The binder covered a mostly helical surface on the DH domain of human Rho guanine nucleotide exchange factor 38, where a band of nonpolar side chains runs between charged and polar ones. It was a 64-residue minibinder that met this surface with its first two helices.

Target sequence: KREKIIKELIQTEKDYLNDLELCVREVVQPLRNKKTDRLDVDSLFSNIESVHQISAKLLSLLEEATTDVEPAMQVIGEVFLQIKGPLEDIYKIYCYHHDEAHSILESYEKEEELKEHLSHCIQSLKKIYMQEGKPNLLDMGSLMIKPIQRVMKYPLLLCELRNSTPPSHPDYRALDDAFAAVKDINVNINEL

Starting binder sequence: GMHAYTNMFEYFLEEAGKSENQRLKDLLEELWITLFFAYHHGPAKYEDELDSLVRESRAIVDAQ

Backbone model:
């Protein structure tokens, strides 16, 4: 069960990173290139490039901890402890600005020209999702909420991983500490 | 107040981590997102939804 949860953590981080990469490449960068001061791309997406970077770092560390490493020697908790500072700082910024981003998106969707710009970007992305066999993407808001959804998955996965790890395993104490740290990140994000 | 819902989130997070019940994990995600919006948009319009999520999550936990 421990090995299954580790595989789930890694695979879902890969899927999330792909979502972030597609968002930046197919939505954020094209919107910046439109050269219109009517679309405030930074207000819509905040520091999403930093969110992408910390996810890529996390995945890299997870793969270092598991690739060609015997299961009894795999230590996942320390990966999260190593990056907890930047993880919290980056997700706090994204989540703090999400309410404003959502409000700005609603205002843009009331203006036909801006609505058409956003629609073109999201239709391009939906086509790629279909080609890759990914679940249907509903709208821009669904894309923008993905980091908020992801940040709560970490304490759940770490809790599951700790609960499947024997207390004698070298990862047990690190997982317990990592779960507490990442749980606190989620609480702090809500209580800004 | 909102601290009570945060305490419930932490409780259900621990319970979901022990459980094989996928509905409990899905409810936990719904609870997180709703709590996030309640904190940032104001709690009054989310209280009925929060109460419903807590009630259903508790029922699942109590049945286990």
């Amino acid at each position: 069960k421990r090995e299954k949860i580790i595989k789930e953590l890694i695979q879902t981080e890969k899927d999330y990173l792909n979502d972030l990469e597609l968002c930046v490449r197919e939505v954020v960068q094209p919107l910046r290139n439109k050269k219109t001061d009517r679309l405030d791309v930074d207000s819509l997406f905040s520091n999403i490039e930093s969110v992408h970077q910390i996810s890529a770092k996390l995945l890299s560390l997870l793969e270092e901890a598991t690739t060609d490493v015997e299961p009894a020697m795999q230590v996942i908790g320390e990966v999260f402890l190593q990056i907890k500072g930047p993880l919290e700082d980056i997700y706090k910024i994204y989540c703090y600005h999400h309410d404003e981003a959502h409000s700005i998106l609603e205002s843009y969707e009331k203006e036909e020209e801006l609505k058409e710009h956003l629609s073109h970007c999201i239709q391009s992305l939906k086509k790629i999702y279909m080609q890759e066999g990914k679940p249907n993407l509903l709208d821009m808001g669904s894309l923008m909420i993905k980091p908020i959804q992801r940040v709560m998955k970490y304490p759940l996965l770490l809790c599951e991983l700790r609960n499947s790890t024997p207390p004698s395993h070298p990862d047990y104490r690190a997982l317990d500490d990592a779960f507490a740290a990442v749980k606190d990140i989620n609480v702090n994000i809500n209580e800004l | 107040g909102m601290h009570a819902y945060t305490n419930m989130f932490e409780y259900f997070l621990e319970e979901a981590g022990k459980s094989e019940n996928q509905r409990l994990k899905d409810l936990l995600e719904e609870l997180w997102i709703t709590l996030f919006f309640a904190y940032h948009h104001g709690p009054a319009k989310y209280e009925d939804e929060l109460d419903s999520l807590v009630r259903e999550s508790r029922a699942i936990v109590d049945a286990q």

Binder helix 1 lay over target P155, L156, F179 and K183, while helix 2 ran from target L156 past M152 and I148 to H98. All structures and effects reported here were computed rather than measured, and rest on a prediction of the interface. Each mutant was made from, and compared with, the best design so far, called the template.

## Mutant 1: position 37

The swap F37->Q left predicted binding about the same. F37 had rested against target H98 and I145, whereas glutamine found no steady partner, suggesting that the ring's contacts were dispensable. The template stayed.

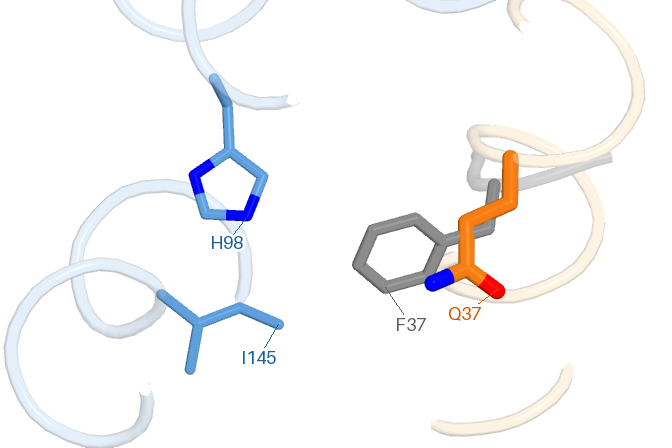
F37->Q beside target H98 and I145, with the old side chain gray, the new one orange and target residues blue. Dashes in these pictures mark polar contacts in a single prediction; some don't hold up in repeat predictions, and the text doesn't count them.

## Mutant 2: positions 32 and 39

Combining W32->N with Y39->R gave a far poorer predicted binder, which was dropped. W32 had hydrogen-bonded to the target's I148 backbone and covered V151, M152, N186, I189 and N190; asparagine reached only M152 and N186. Arginine bonded to the backbone of target N190 but lost tyrosine's contact with E191. Either swap, or both, could have been responsible.

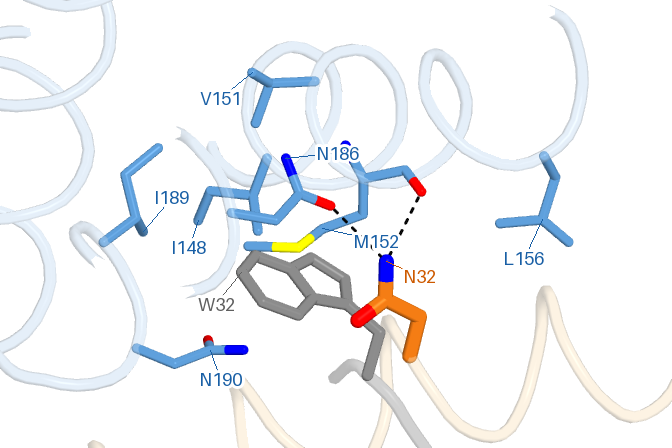
W32->N among target I148, M152, N186 and N190.

## Mutant 3: positions 10 and 29

E10->M and E29->M together made a better predicted binder, which became the template. The glutamates had formed salt bridges with target K183 and K153, respectively. M10 still lay against target K183 and V187, while M29 kept M152 and K153 and added Q149. Nonpolar packing along the lysine stems may have outweighed charge pairing at one or both sites.

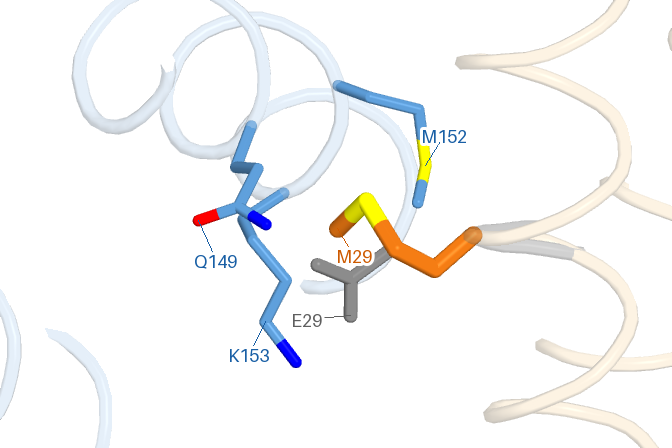
E29->M beside target Q149, M152 and K153.

## Mutant 4: position 39

With Y39->Q, predicted binding hardly changed, and tyrosine was retained. Glutamine exchanged the ring's packing against target N190 and E191 for a hydrogen bond to the N190 backbone, apparently an even trade.

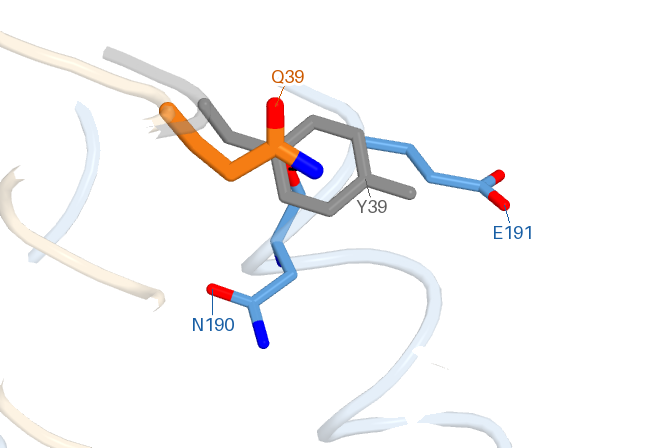
Y39->Q beside target N190 and E191.

## Mutant 5: position 17

G17->S produced neither a better nor a poorer predicted binder and was not kept. Like the glycine backbone, serine hydrogen-bonded to target N163, and it also touched C159 and E160. Loss of the salt bridge from binder E14 to target R162 may have offset that gain.

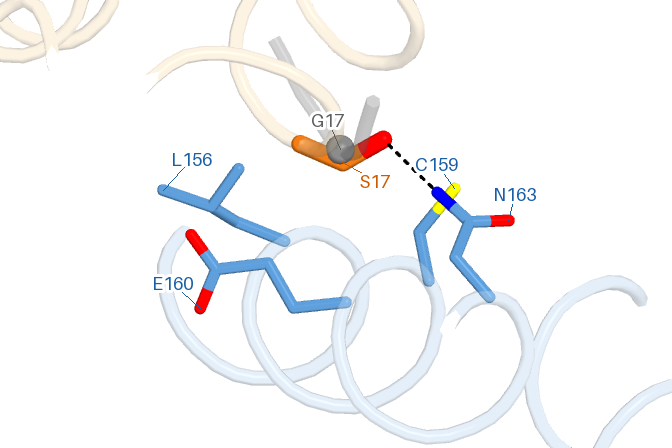
G17->S near target C159, E160 and N163.

## Mutant 6: positions 33 and 35

The pair I33->L and L35->I roughly matched the template in predicted binding and was set aside. I33 had only grazed target I145, I148 and Q149, while leucine settled against M152. Either residue at 35 merely brushed target N190. These light contacts seemed tolerant of a change in branching.

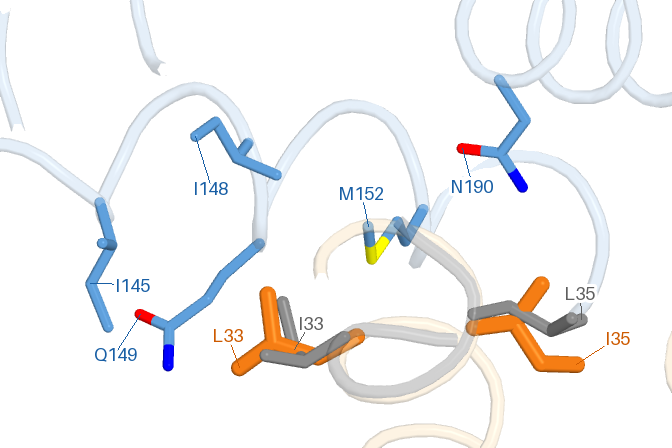
I33->L and L35->I with target I145, I148, Q149, M152 and N190.

## Mutant 7: positions 36 and 40

F36->W with H40->I yielded a poorer predicted binder, so the template stood. Tryptophan kept phenylalanine's contacts with target C95, H98 and I148 but lost I189. Isoleucine touched target D99 and gave up histidine's hydrogen bond to the I189 backbone. Both positions thus let go of I189, a plausible cost that could not be divided between them.

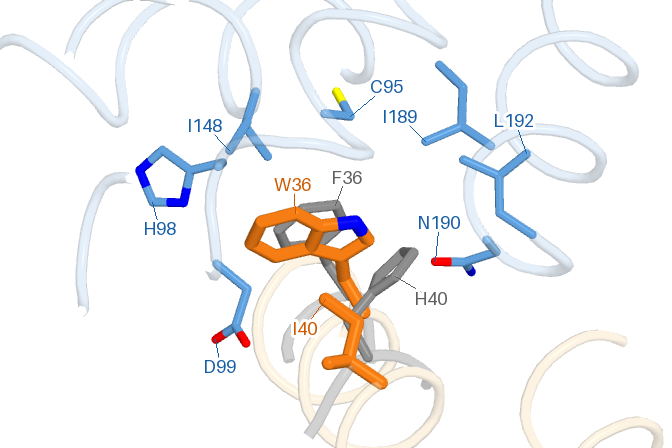
F36->W and H40->I among target C95, H98, D99, I148 and I189.

## Mutant 8: position 32

On its own, W32->N made a slightly better predicted binder and was carried forward. Tryptophan's broad packing and its bond to the target I148 backbone gave way to contact with M152 and hydrogen bonds to N186 and the M152 backbone. A small amide may have suited these polar groups. The result cast suspicion on Y39->R in mutant 2, although the templates differed.

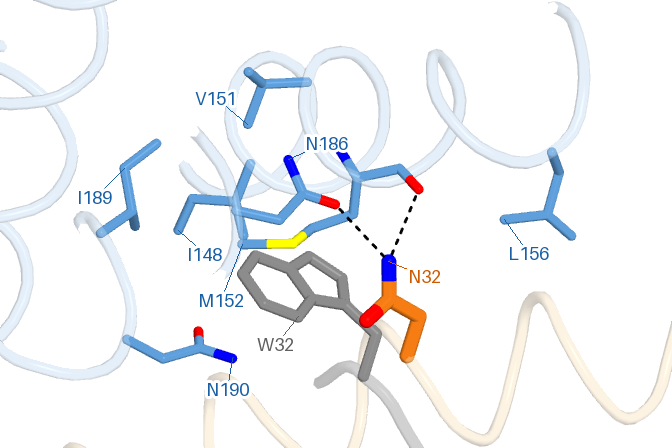
W32->N beside target I148, V151, M152 and N186.

## Mutant 9: position 9

A swap on helix 1, F9->I, gave a slightly better predicted binder and entered the template. Phenylalanine had touched target L156, whereas isoleucine had no lasting target contact. Any benefit was probably indirect, since binder L13, E14 and K25 gained packing against target K183, F179 and L156, respectively.

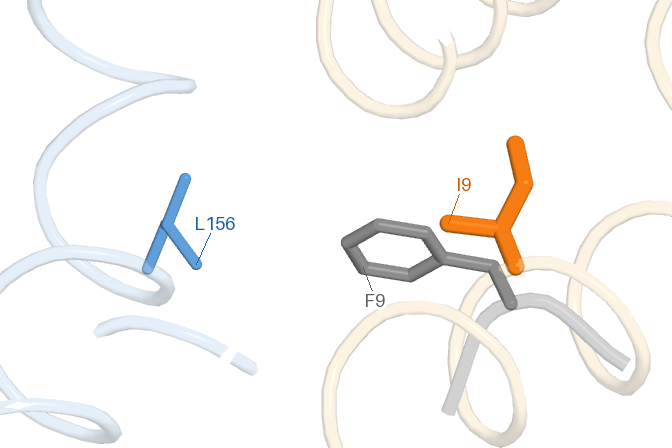
F9->I near target L156.

## Mutant 10: positions 10 and 41

The mutant carrying M10->L and H41->R was a slightly better predicted binder, and both swaps were kept. Leucine only skimmed target K183, where methionine had packed. Arginine traded histidine's hydrogen bond to target D99 for one to H98 and lay against H102. Its reach may have helped, but neither swap was tested alone.

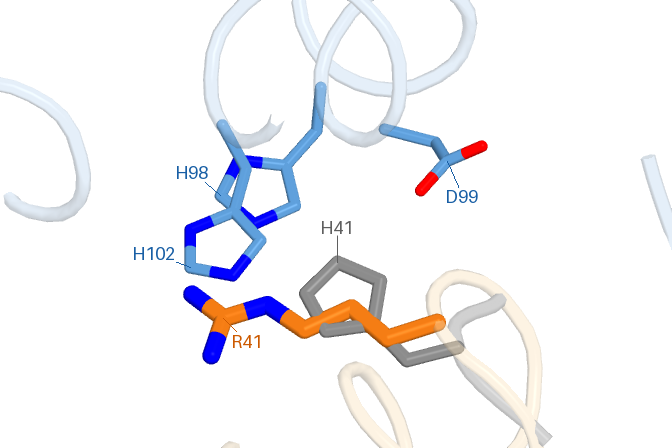
H41->R beside target H98, D99 and H102.

## Mutant 11: positions 14 and 35

E14->W plus L35->Q made a far poorer predicted binder and was discarded. E14 had paired with the charge of target R162 and touched F179; tryptophan simply leaned on R162. Glutamine hydrogen-bonded to target N190, which leucine had grazed. The missing salt bridge may have contributed, though mutant 5 had lost it without a net penalty.

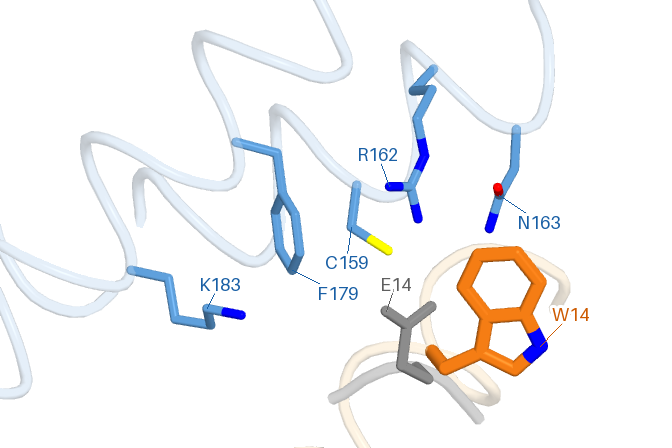
E14->W near target R162 and F179.

## Mutant 12: positions 16 and 29

Introducing A16->Y and M29->W led to a poorer predicted binder, and neither was retained. Tyrosine packed against target L156 and E160, which alanine had scarcely reached, and hydrogen-bonded to E160. Tryptophan kept target K153 and gained Q149 and L156, but left M152. Binder L13 also lost target P155 and F179, so the added bulk may have unseated helix 1.

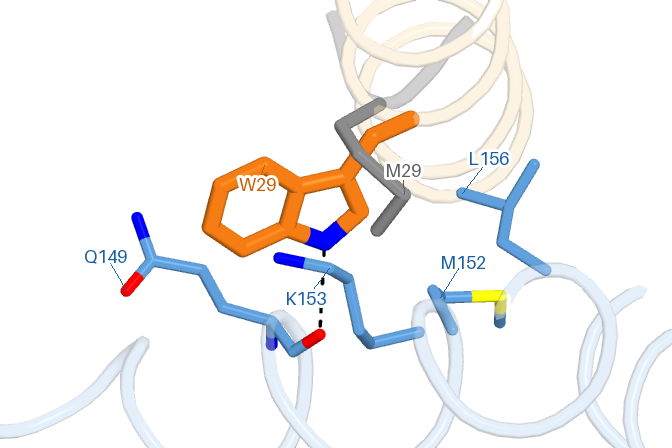
M29->W among target Q149, M152, K153 and L156.

## Mutant 13: positions 14 and 29

When E14->I accompanied M29->E, the design was a far poorer predicted binder, leaving the template in place. Isoleucine lost the salt bridge to target R162 and the packing against F179, only brushing C159 and N163. E29 regained its salt bridge to target K153 but lost M152. Binder L13 also parted from target P155, F179 and K183, losses that the restored charge pair apparently could not repay.

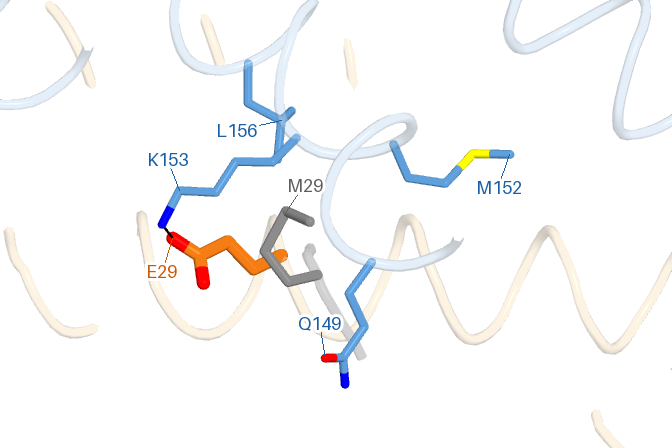
M29->E beside target M152, K153 and L156.

## Mutant 14: positions 29 and 41

M29->Y with R41->H resulted in a far poorer predicted binder and was not adopted. Tyrosine left target M152, lying against K153 and L156 and hydrogen-bonding to E160. Histidine kept target H102 but lacked arginine's bond to H98. The binder as a whole shifted, and its L13 lost target P155, F179 and K183, suggesting a cost spread across the interface.

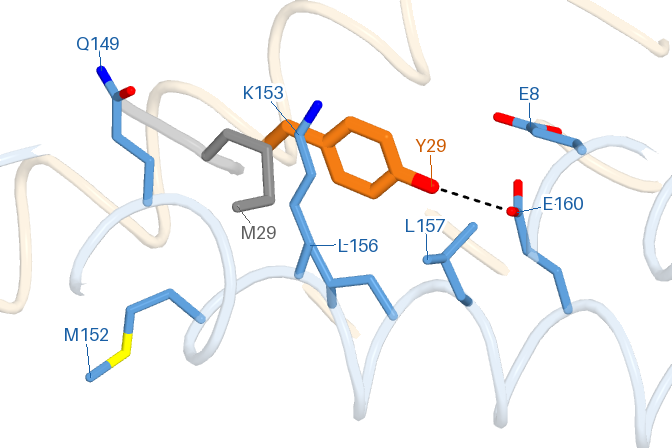
M29->Y near target M152, K153, L156 and E160.

## Mutant 15: position 41

The single swap R41->W gave a far poorer predicted binder, so arginine stayed. Tryptophan lay against target H98 and H102 and hydrogen-bonded to D99 instead of H98. Nearby, binder F36 lost target H98, and binder H40 lost target L192. The large, rigid ring may have disturbed its neighbours, though the contacts did not fully explain so large a drop.

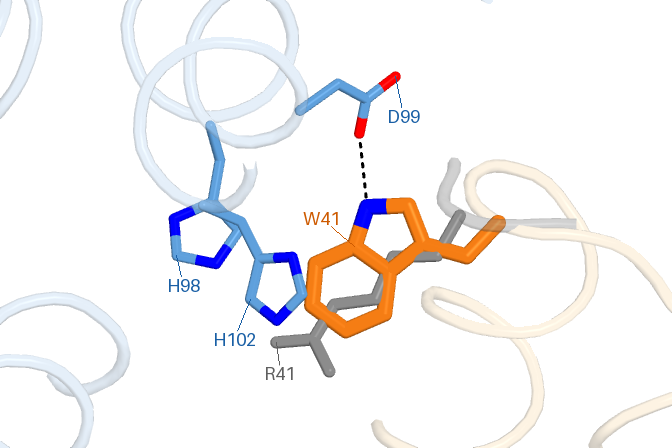
R41->W beside target H98, D99 and H102.

## Mutant 16: positions 29 and 39

Together, M29->V and Y39->R produced a poorer predicted binder and were left out. The shorter valine held target K153 but no longer reached M152. Arginine again bonded to the target N190 backbone and lost E191. Glutamine had made that trade harmlessly, so the loss of E191 alone was an unlikely cause.

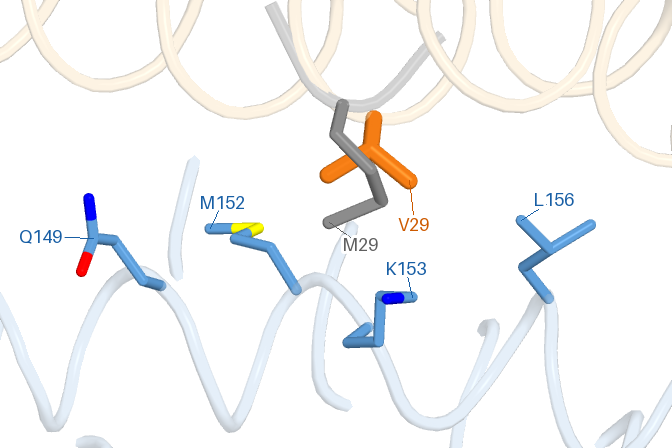
M29->V beside target M152 and K153.

## The resulting design and the target's preferences

The best design was mutant 10, a far better predicted binder than the start, with a confidently modelled interface. Its net swaps were F9->I, E10->L, E29->M, W32->N and H41->R.

Final binder sequence: GMHAYTNMILYFLEEAGKSENQRLKDLLMELNITLFFAYHRGPAKYEDELDSLVRESRAIVDAQ

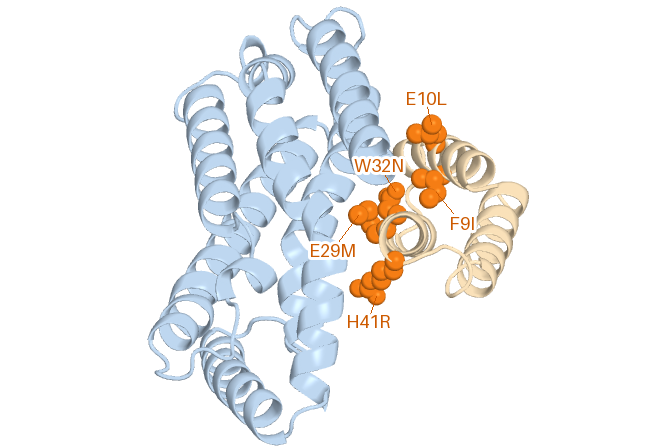
The whole final complex, with the target pale blue, the binder pale orange and side chains that differ from the start as orange spheres.

On helix 1, the predictions favored designs that kept nonpolar L13 seated against target P155, L156, F179 and K183, with acidic E14 beside target R162. On helix 2, they favored flexible, nonpolar M29 across target M152 and K153, small polar N32 at M152, and long polar R41 at H98 and H102. Aromatic F36 covered target C95, H98, I148, M152 and I189, and H40 bonded to the I189 backbone, although these two were only changed together. Binder positions 17, 33, 35 and 37 tolerated some substitution, and position 39 accepted tyrosine or glutamine.

The predictions disfavored tryptophan at 41 most clearly. Replacing E14, M29 or the F36 and H40 pair, or placing arginine at 39, also gave poorer predicted binders, but only in double swaps. Overall, they favored preserving the packing around target M152, P155 and F179 over adding bulk or another salt bridge.